Designing a minibinder against an Ornithinibacillus DUF4871 protein

A proline stood out in one loop of the target, a DUF4871 domain-containing protein from Ornithinibacillus, its ring nestled among the side chains of a 63-residue helical binder. Every structure and every change in binding described here was computed, and none was measured.

The target sequence: MMYRDRKFTILFAIVLFITGCATNTTKEEAEENATPKKDSPIDWQVRNDYLDDHGQILFSVLPDPNLTADKPYSYVFNFKESFDAYKNKELTIYAYHKEKEERITALSPKKISDPSPGYSSLEEFTTVIELPHSGLWRFEIVFDEEVYGDVIIEVDD

The starting binder: MMTEEEKREELEKKYKETFEKMNKKLVEIFAEGNPDKADEDEEFRKLFEEVMELYRELEKRRR

Folding the sequences together gives this model.
Amino acid sequence: MMYRDRKFTILFAIVLFITGCATNTTKEEAEENATPKKDSPIDWQVRNDYLDDHGQILFSVLPDPNLTADKPYSYVFNFKESFDAYKNKELTIYAYHKEKEERITALSPKKISDPSPGYSSLEEFTTVIELPHSGLWRFEIVFDEEVYGDVIIEVDD
Amino acid sequence: MMTEEEKREELEKKYKETFEKMNKKLVEIFAEGNPDKADEDEEFRKLFEEVMELYRELEKRRR
């Protein structure tokens, strides 16, 4: 029962700041135009899937058996909504390293165009990313400047 | 005679090997400066489809 005291007590106190600041954390947007989005604690457990509010997989990254740092490497993202949900939006992927607190742009903004004949979804988006460090990385998926979700992977030496 | 564990281990080995071939090919295509050609590259598409098939087979046999 004392599990909650070790780490969540601190994180829970951060959440209580919202209650103390009326309805909004006003520091996020009204006052600090370019405020980074770091108000929510990140759960840094490895997860290849991101779930929507109904518990359905919204997107995944395929597990990679030999993912290592300091090399260009293939990543396969599997987006589950119909293509119309993504069409004409700009996809950006940011990668955050837990220990070094480093962010890189893993995919520069890419506009999602009309599909090729016979291609009706973004189920198999493949790209090449080079990550400079081993350890835990968070891929943050962004469509049209709006965060869509994230996944956590572990990269080996 | 192959047990279920032996079948899974063989599939995992093949998945790793095929994934590495796909990775090498995609990295080569990207290094040539035209990443959109991956959709048209016959070798990459065959490797990618094999990876996806192996992945689906492994998911059926997850322990």

That proline was Pro65. The binder's first helix ran from it across the target's strands, past Ser74 to Val128, while the third helix rested on target Leu62, Val76 and Glu124. Each mutant was built on the best design so far, the working design, and compared with it.

The first mutant put tryptophan in place of Phe19, in the first helix, and was predicted to be tolerated. The larger ring kept target Asp64 and Pro65, reached Leu62 and Val76, and hydrogen bonded to Asp64. The extra contacts brought no clear benefit, so phenylalanine stayed.

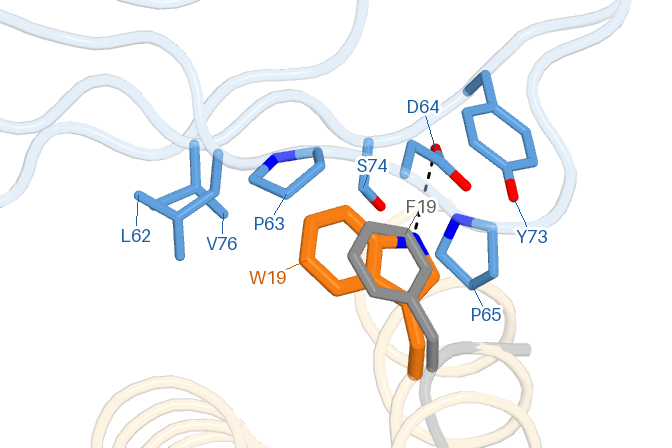
Tryptophan (orange) in place of Phe19 (gray), with target residues including Asp64 and Pro65 in blue. In every panel, a dashed line is a polar contact in that particular model; the text counts only contacts that most of the models share.

Lysine in place of Phe30, farther along that helix, made computed binding go down. The ring had lain against target Thr127 and Val128. Losing that nonpolar cover may have mattered, but the mutant could not be placed reliably.

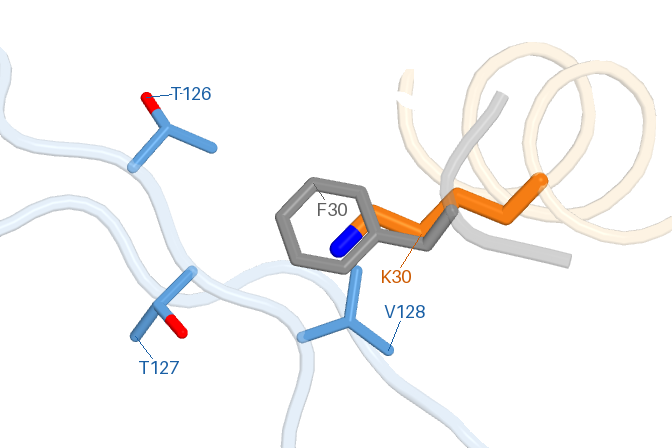
Lysine in place of Phe30, near target Thr127 and Val128.

Glutamate in place of Phe30 also gave a poorer predicted binder, again with an uncertain position on the target. In this background, neither charge substituted for the ring.

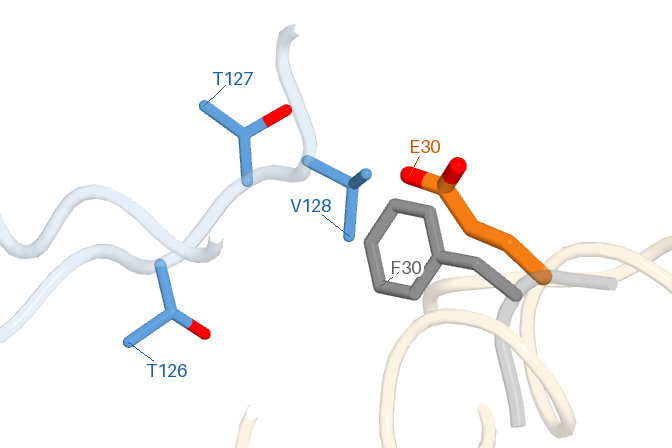
Glutamate in place of Phe30, near target Thr127 and Val128.

With tryptophan in place of Leu26, predicted affinity decreased. The leucine had fitted against target Thr126 and Val128, where a bulky ring perhaps lacked room, though there was no dependable structure to check.

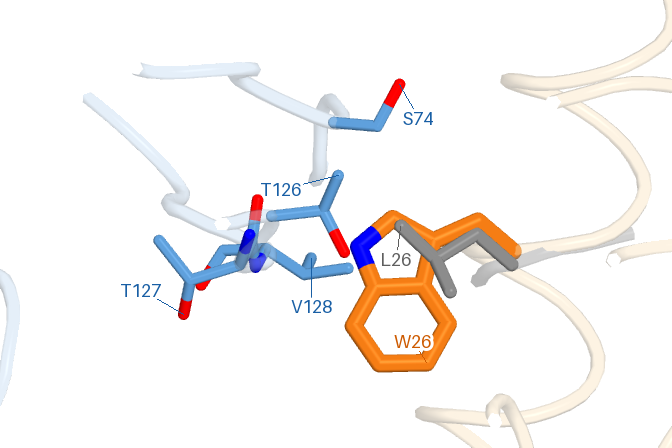
Tryptophan in place of Leu26, beside target Thr126 and Val128.

Glutamine in place of Glu20, together with isoleucine in place of Asn23, was a predicted loss. Glu20 had hydrogen bonded to target Tyr73, and Asn23 to the backbone and side chain of target Ser74. An isoleucine side chain cannot make such bonds, but the complex was uncertain and neither mutation was tested alone.

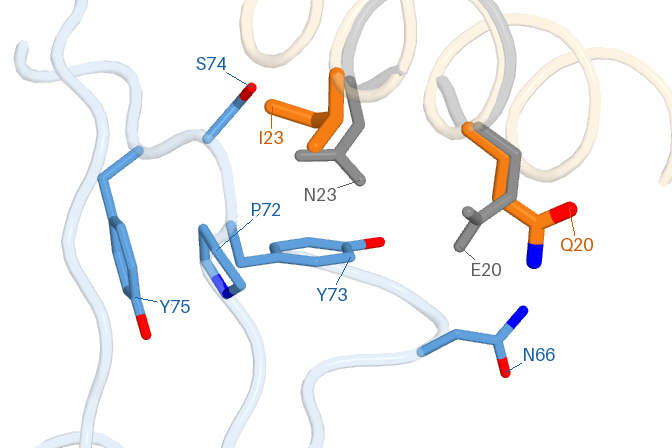
Glutamine in place of Glu20 and isoleucine in place of Asn23, overlaid on the earlier pose near target Tyr73 and Ser74.

Glutamate in place of Tyr15 was predicted to be damaging. The tyrosine had leaned on target Pro65 and hydrogen bonded to the backbone of Pro63. No trustworthy arrangement emerged, but a carboxylate was probably a poor partner for the proline ring.

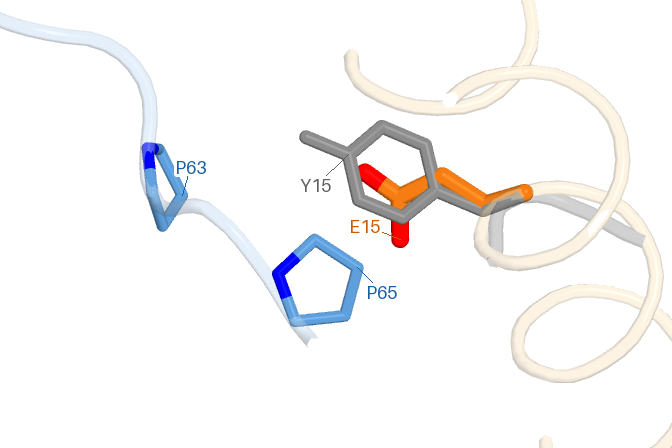
Glutamate in place of Tyr15, overlaid on the earlier pose near target Pro63 and Pro65.

The next mutant combined glutamate in place of Phe30 with leucine in place of Arg45, and computed binding went down. Arg45, in the third helix, had made no lasting contact with the target. Replacing it did not rescue the glutamate, and the binder's placement remained doubtful.

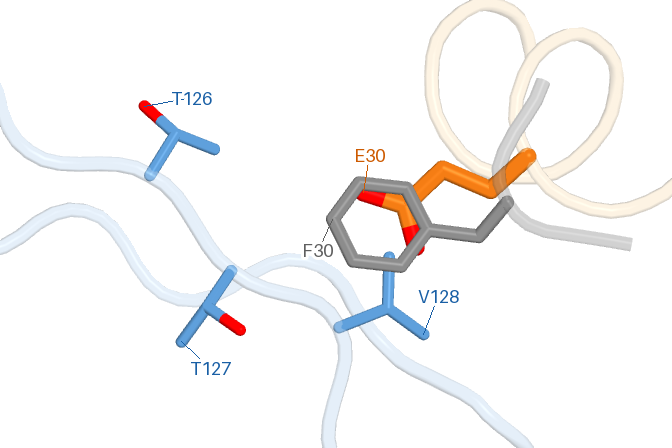
Glutamate in place of Phe30, with target Thr126, Thr127 and Val128.

Tyrosine in place of Phe19 gave a better predicted binder. The ring still lay against target Asp64 and Pro65, and now also met Tyr73 and hydrogen bonded to the backbone of Ser74. The added hydroxyl seemed to supply a polar anchor without disturbing the packing. This became the working design.

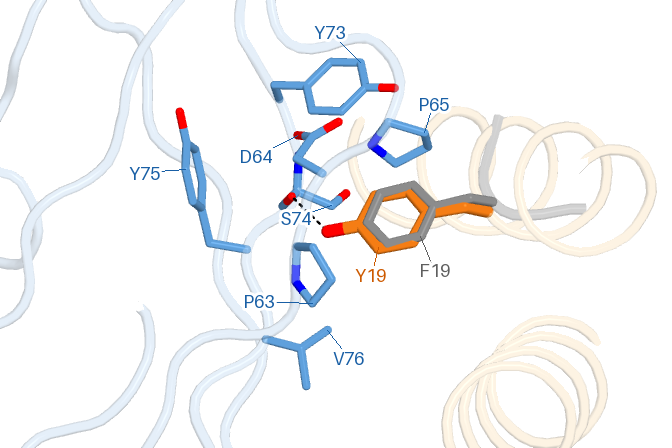
Tyrosine in place of Phe19, among target Asp64, Pro65, Tyr73 and Ser74.

With glutamine in place of Ala38, in the second helix, predicted affinity increased. Alanine had found no consistent partner, whereas the longer amide reached target Thr126 and formed a hydrogen bond, the likely source of the gain. Gln38 was carried forward.

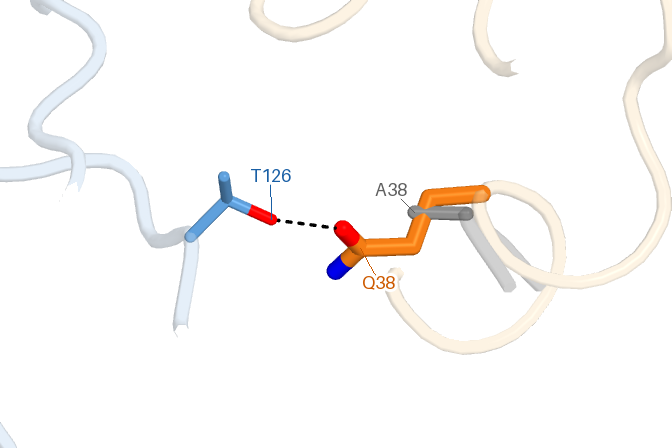
Glutamine in place of Ala38, beside target Thr126.

Leucine in place of Phe30 brought a large predicted loss, and the mutant had no convincing position on the target. Hydrophobicity alone was apparently not enough beside target Thr127 and Val128.

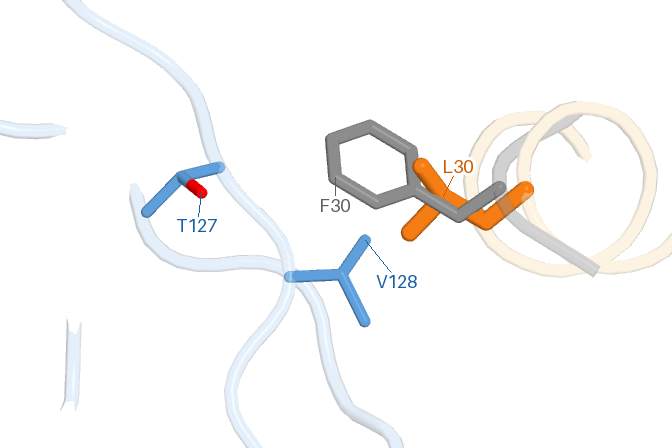
Leucine in place of Phe30, overlaid on the earlier pose near target Thr127 and Val128.

Lysine in place of Phe48, in the third helix, made computed binding go up. Phenylalanine had touched target Val76, Glu124 and Thr126. Lysine lay along Glu124 and hydrogen bonded to its backbone and to Thr126, although both this position and binder Tyr19 lost touch with Val76. A positively charged donor probably suited this polar, acidic patch better, and Lys48 was kept.

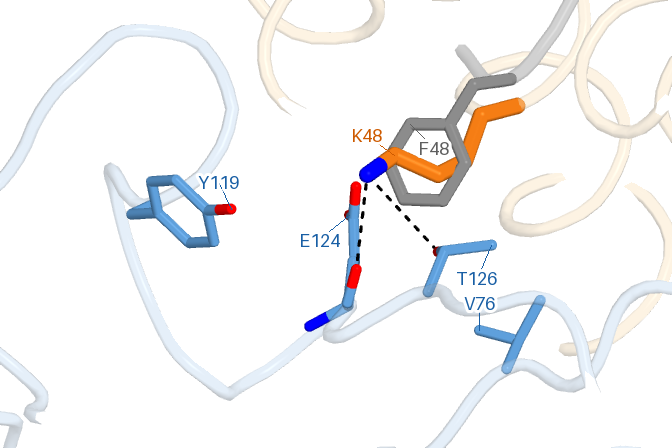
Lysine in place of Phe48, near target Val76, Glu124 and Thr126.

Leucine in place of Tyr15, paired with arginine in place of Val27, gave a far poorer predicted binder. Leucine only grazed target Pro65 and lost the bond to Pro63. Arginine bonded to the backbone of target Pro72 but gave up Val128. Other packing shifted too, with binder Met52 leaving target Leu62. Either mutation, or both, could have been responsible.

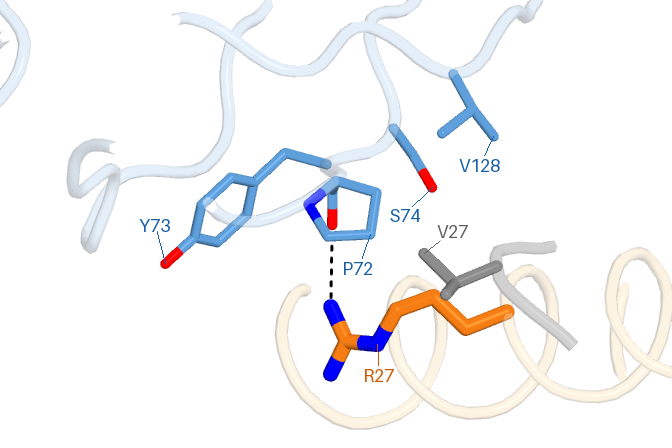
Arginine in place of Val27, near target Pro72 and Val128.

With glycine in place of Asp39, in the second helix, predicted affinity decreased. Packing against target Tyr119 gave way to a backbone hydrogen bond with Pro117, and binder Lys48 gained a salt bridge to target Glu124. These contacts did not explain the loss, though glycine may have loosened the helix.

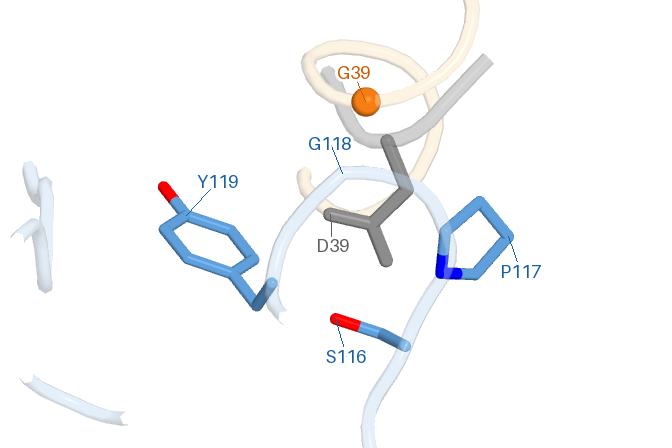
Glycine in place of Asp39, near target Pro117 and Tyr119.

Histidine in place of Lys48 left computed binding about the same. It preserved the hydrogen bonds to target Thr126 and the Glu124 backbone and also bonded to the Glu124 side chain, suggesting that hydrogen bonding mattered more here than a full positive charge. The working design retained lysine.

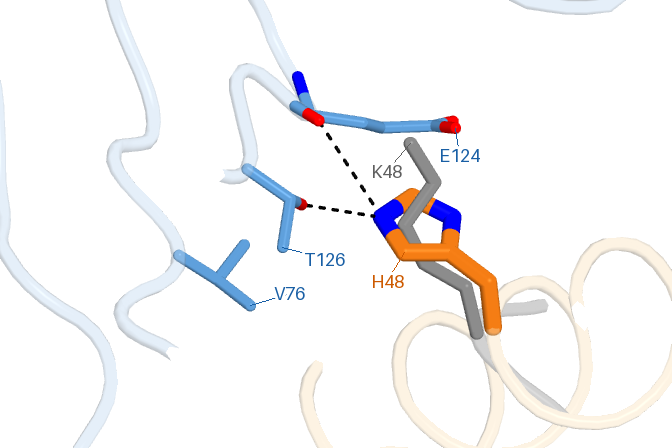
Histidine in place of Lys48, near target Glu124 and Thr126.

Isoleucine in place of Val27, with methionine in place of Asp36, was predicted to be damaging. Isoleucine held the same partners as valine, target Pro72 and Val128, while methionine reduced a salt bridge with target Lys110 to a faint touch. The lost charge pair was the likelier cause, though no mutant isolated it.

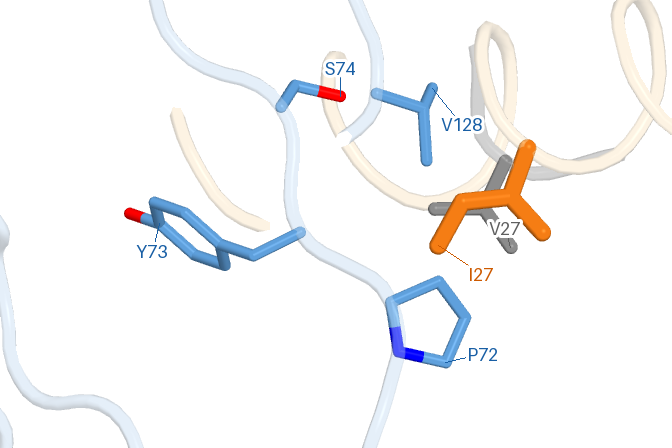
Isoleucine in place of Val27, near target Pro72 and Val128.

Phenylalanine in place of Tyr15 was predicted to be tolerated. The ring only brushed target Pro63 and Pro65, and the hydrogen bond to the Pro63 backbone disappeared, so that bond seemed dispensable. With no gain, tyrosine stayed.

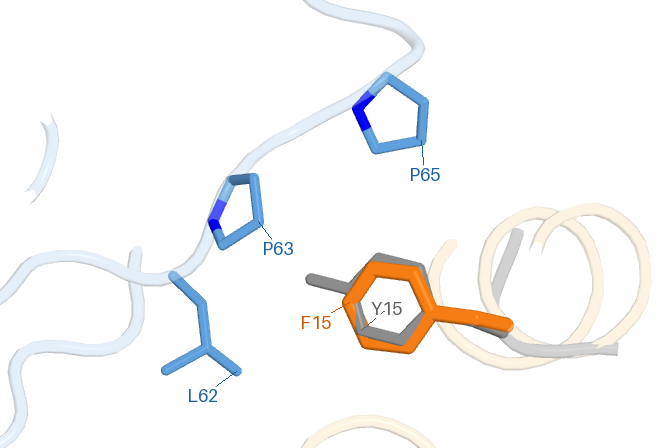
Phenylalanine in place of Tyr15, beside target Pro63 and Pro65.

Alanine in place of Glu20, together with glutamate in place of Phe30, was a predicted gain, and both were kept. Alanine gave up hydrogen bonds to target Asn66 and Tyr73, while Glu30 lay against target Val128 and bonded to its backbone. Elsewhere, binder Lys16 gained a hydrogen bond to target Asn66 and binder Tyr19 to the backbone of target Leu62, as Tyr15 lost its bond. Glu30 had been a predicted loss in the starting design, so its effect probably depended on Ala20, on the mutations adopted in between, or on both.

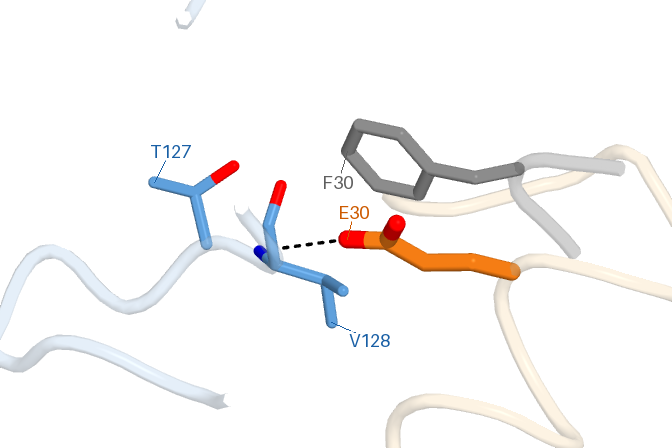
Glutamate in place of Phe30, beside target Thr127 and Val128.

That mutant was the best design overall, carrying Tyr19, Ala20, Glu30, Gln38 and Lys48. It was a far better predicted binder than the start, with a confidently modelled interface.

Its sequence: MMTEEEKREELEKKYKETYAKMNKKLVEIEAEGNPDKQDEDEEFRKLKEEVMELYRELEKRRR

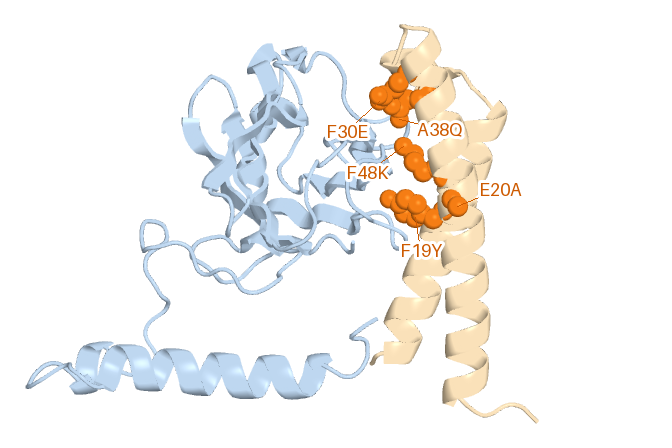
The final complex, with the target pale blue, the binder pale orange and the mutated side chains as orange spheres.

The predictions favored aromatic rings at binder positions 15 and 19, around target Pro65, with a hydroxyl useful at 19 and optional at 15. Along the target's strands they favored side chains able to hydrogen bond to exposed backbone: glutamine at 38, lysine or histidine at 48, and the retained asparagine at 23. The best design also kept Leu26 and Val27 against target Val128, Met52 and Tyr55 against target Leu62, and Asp36 paired with target Lys110.

The predictions argued against glutamate at 15, tryptophan at 26 and glycine at 39 and, less certainly, against replacing Asn23, Val27 or Asp36. Position 30 depended on its surroundings: phenylalanine was preferred to leucine or lysine, and glutamate was favored only in the later design, alongside alanine at 20.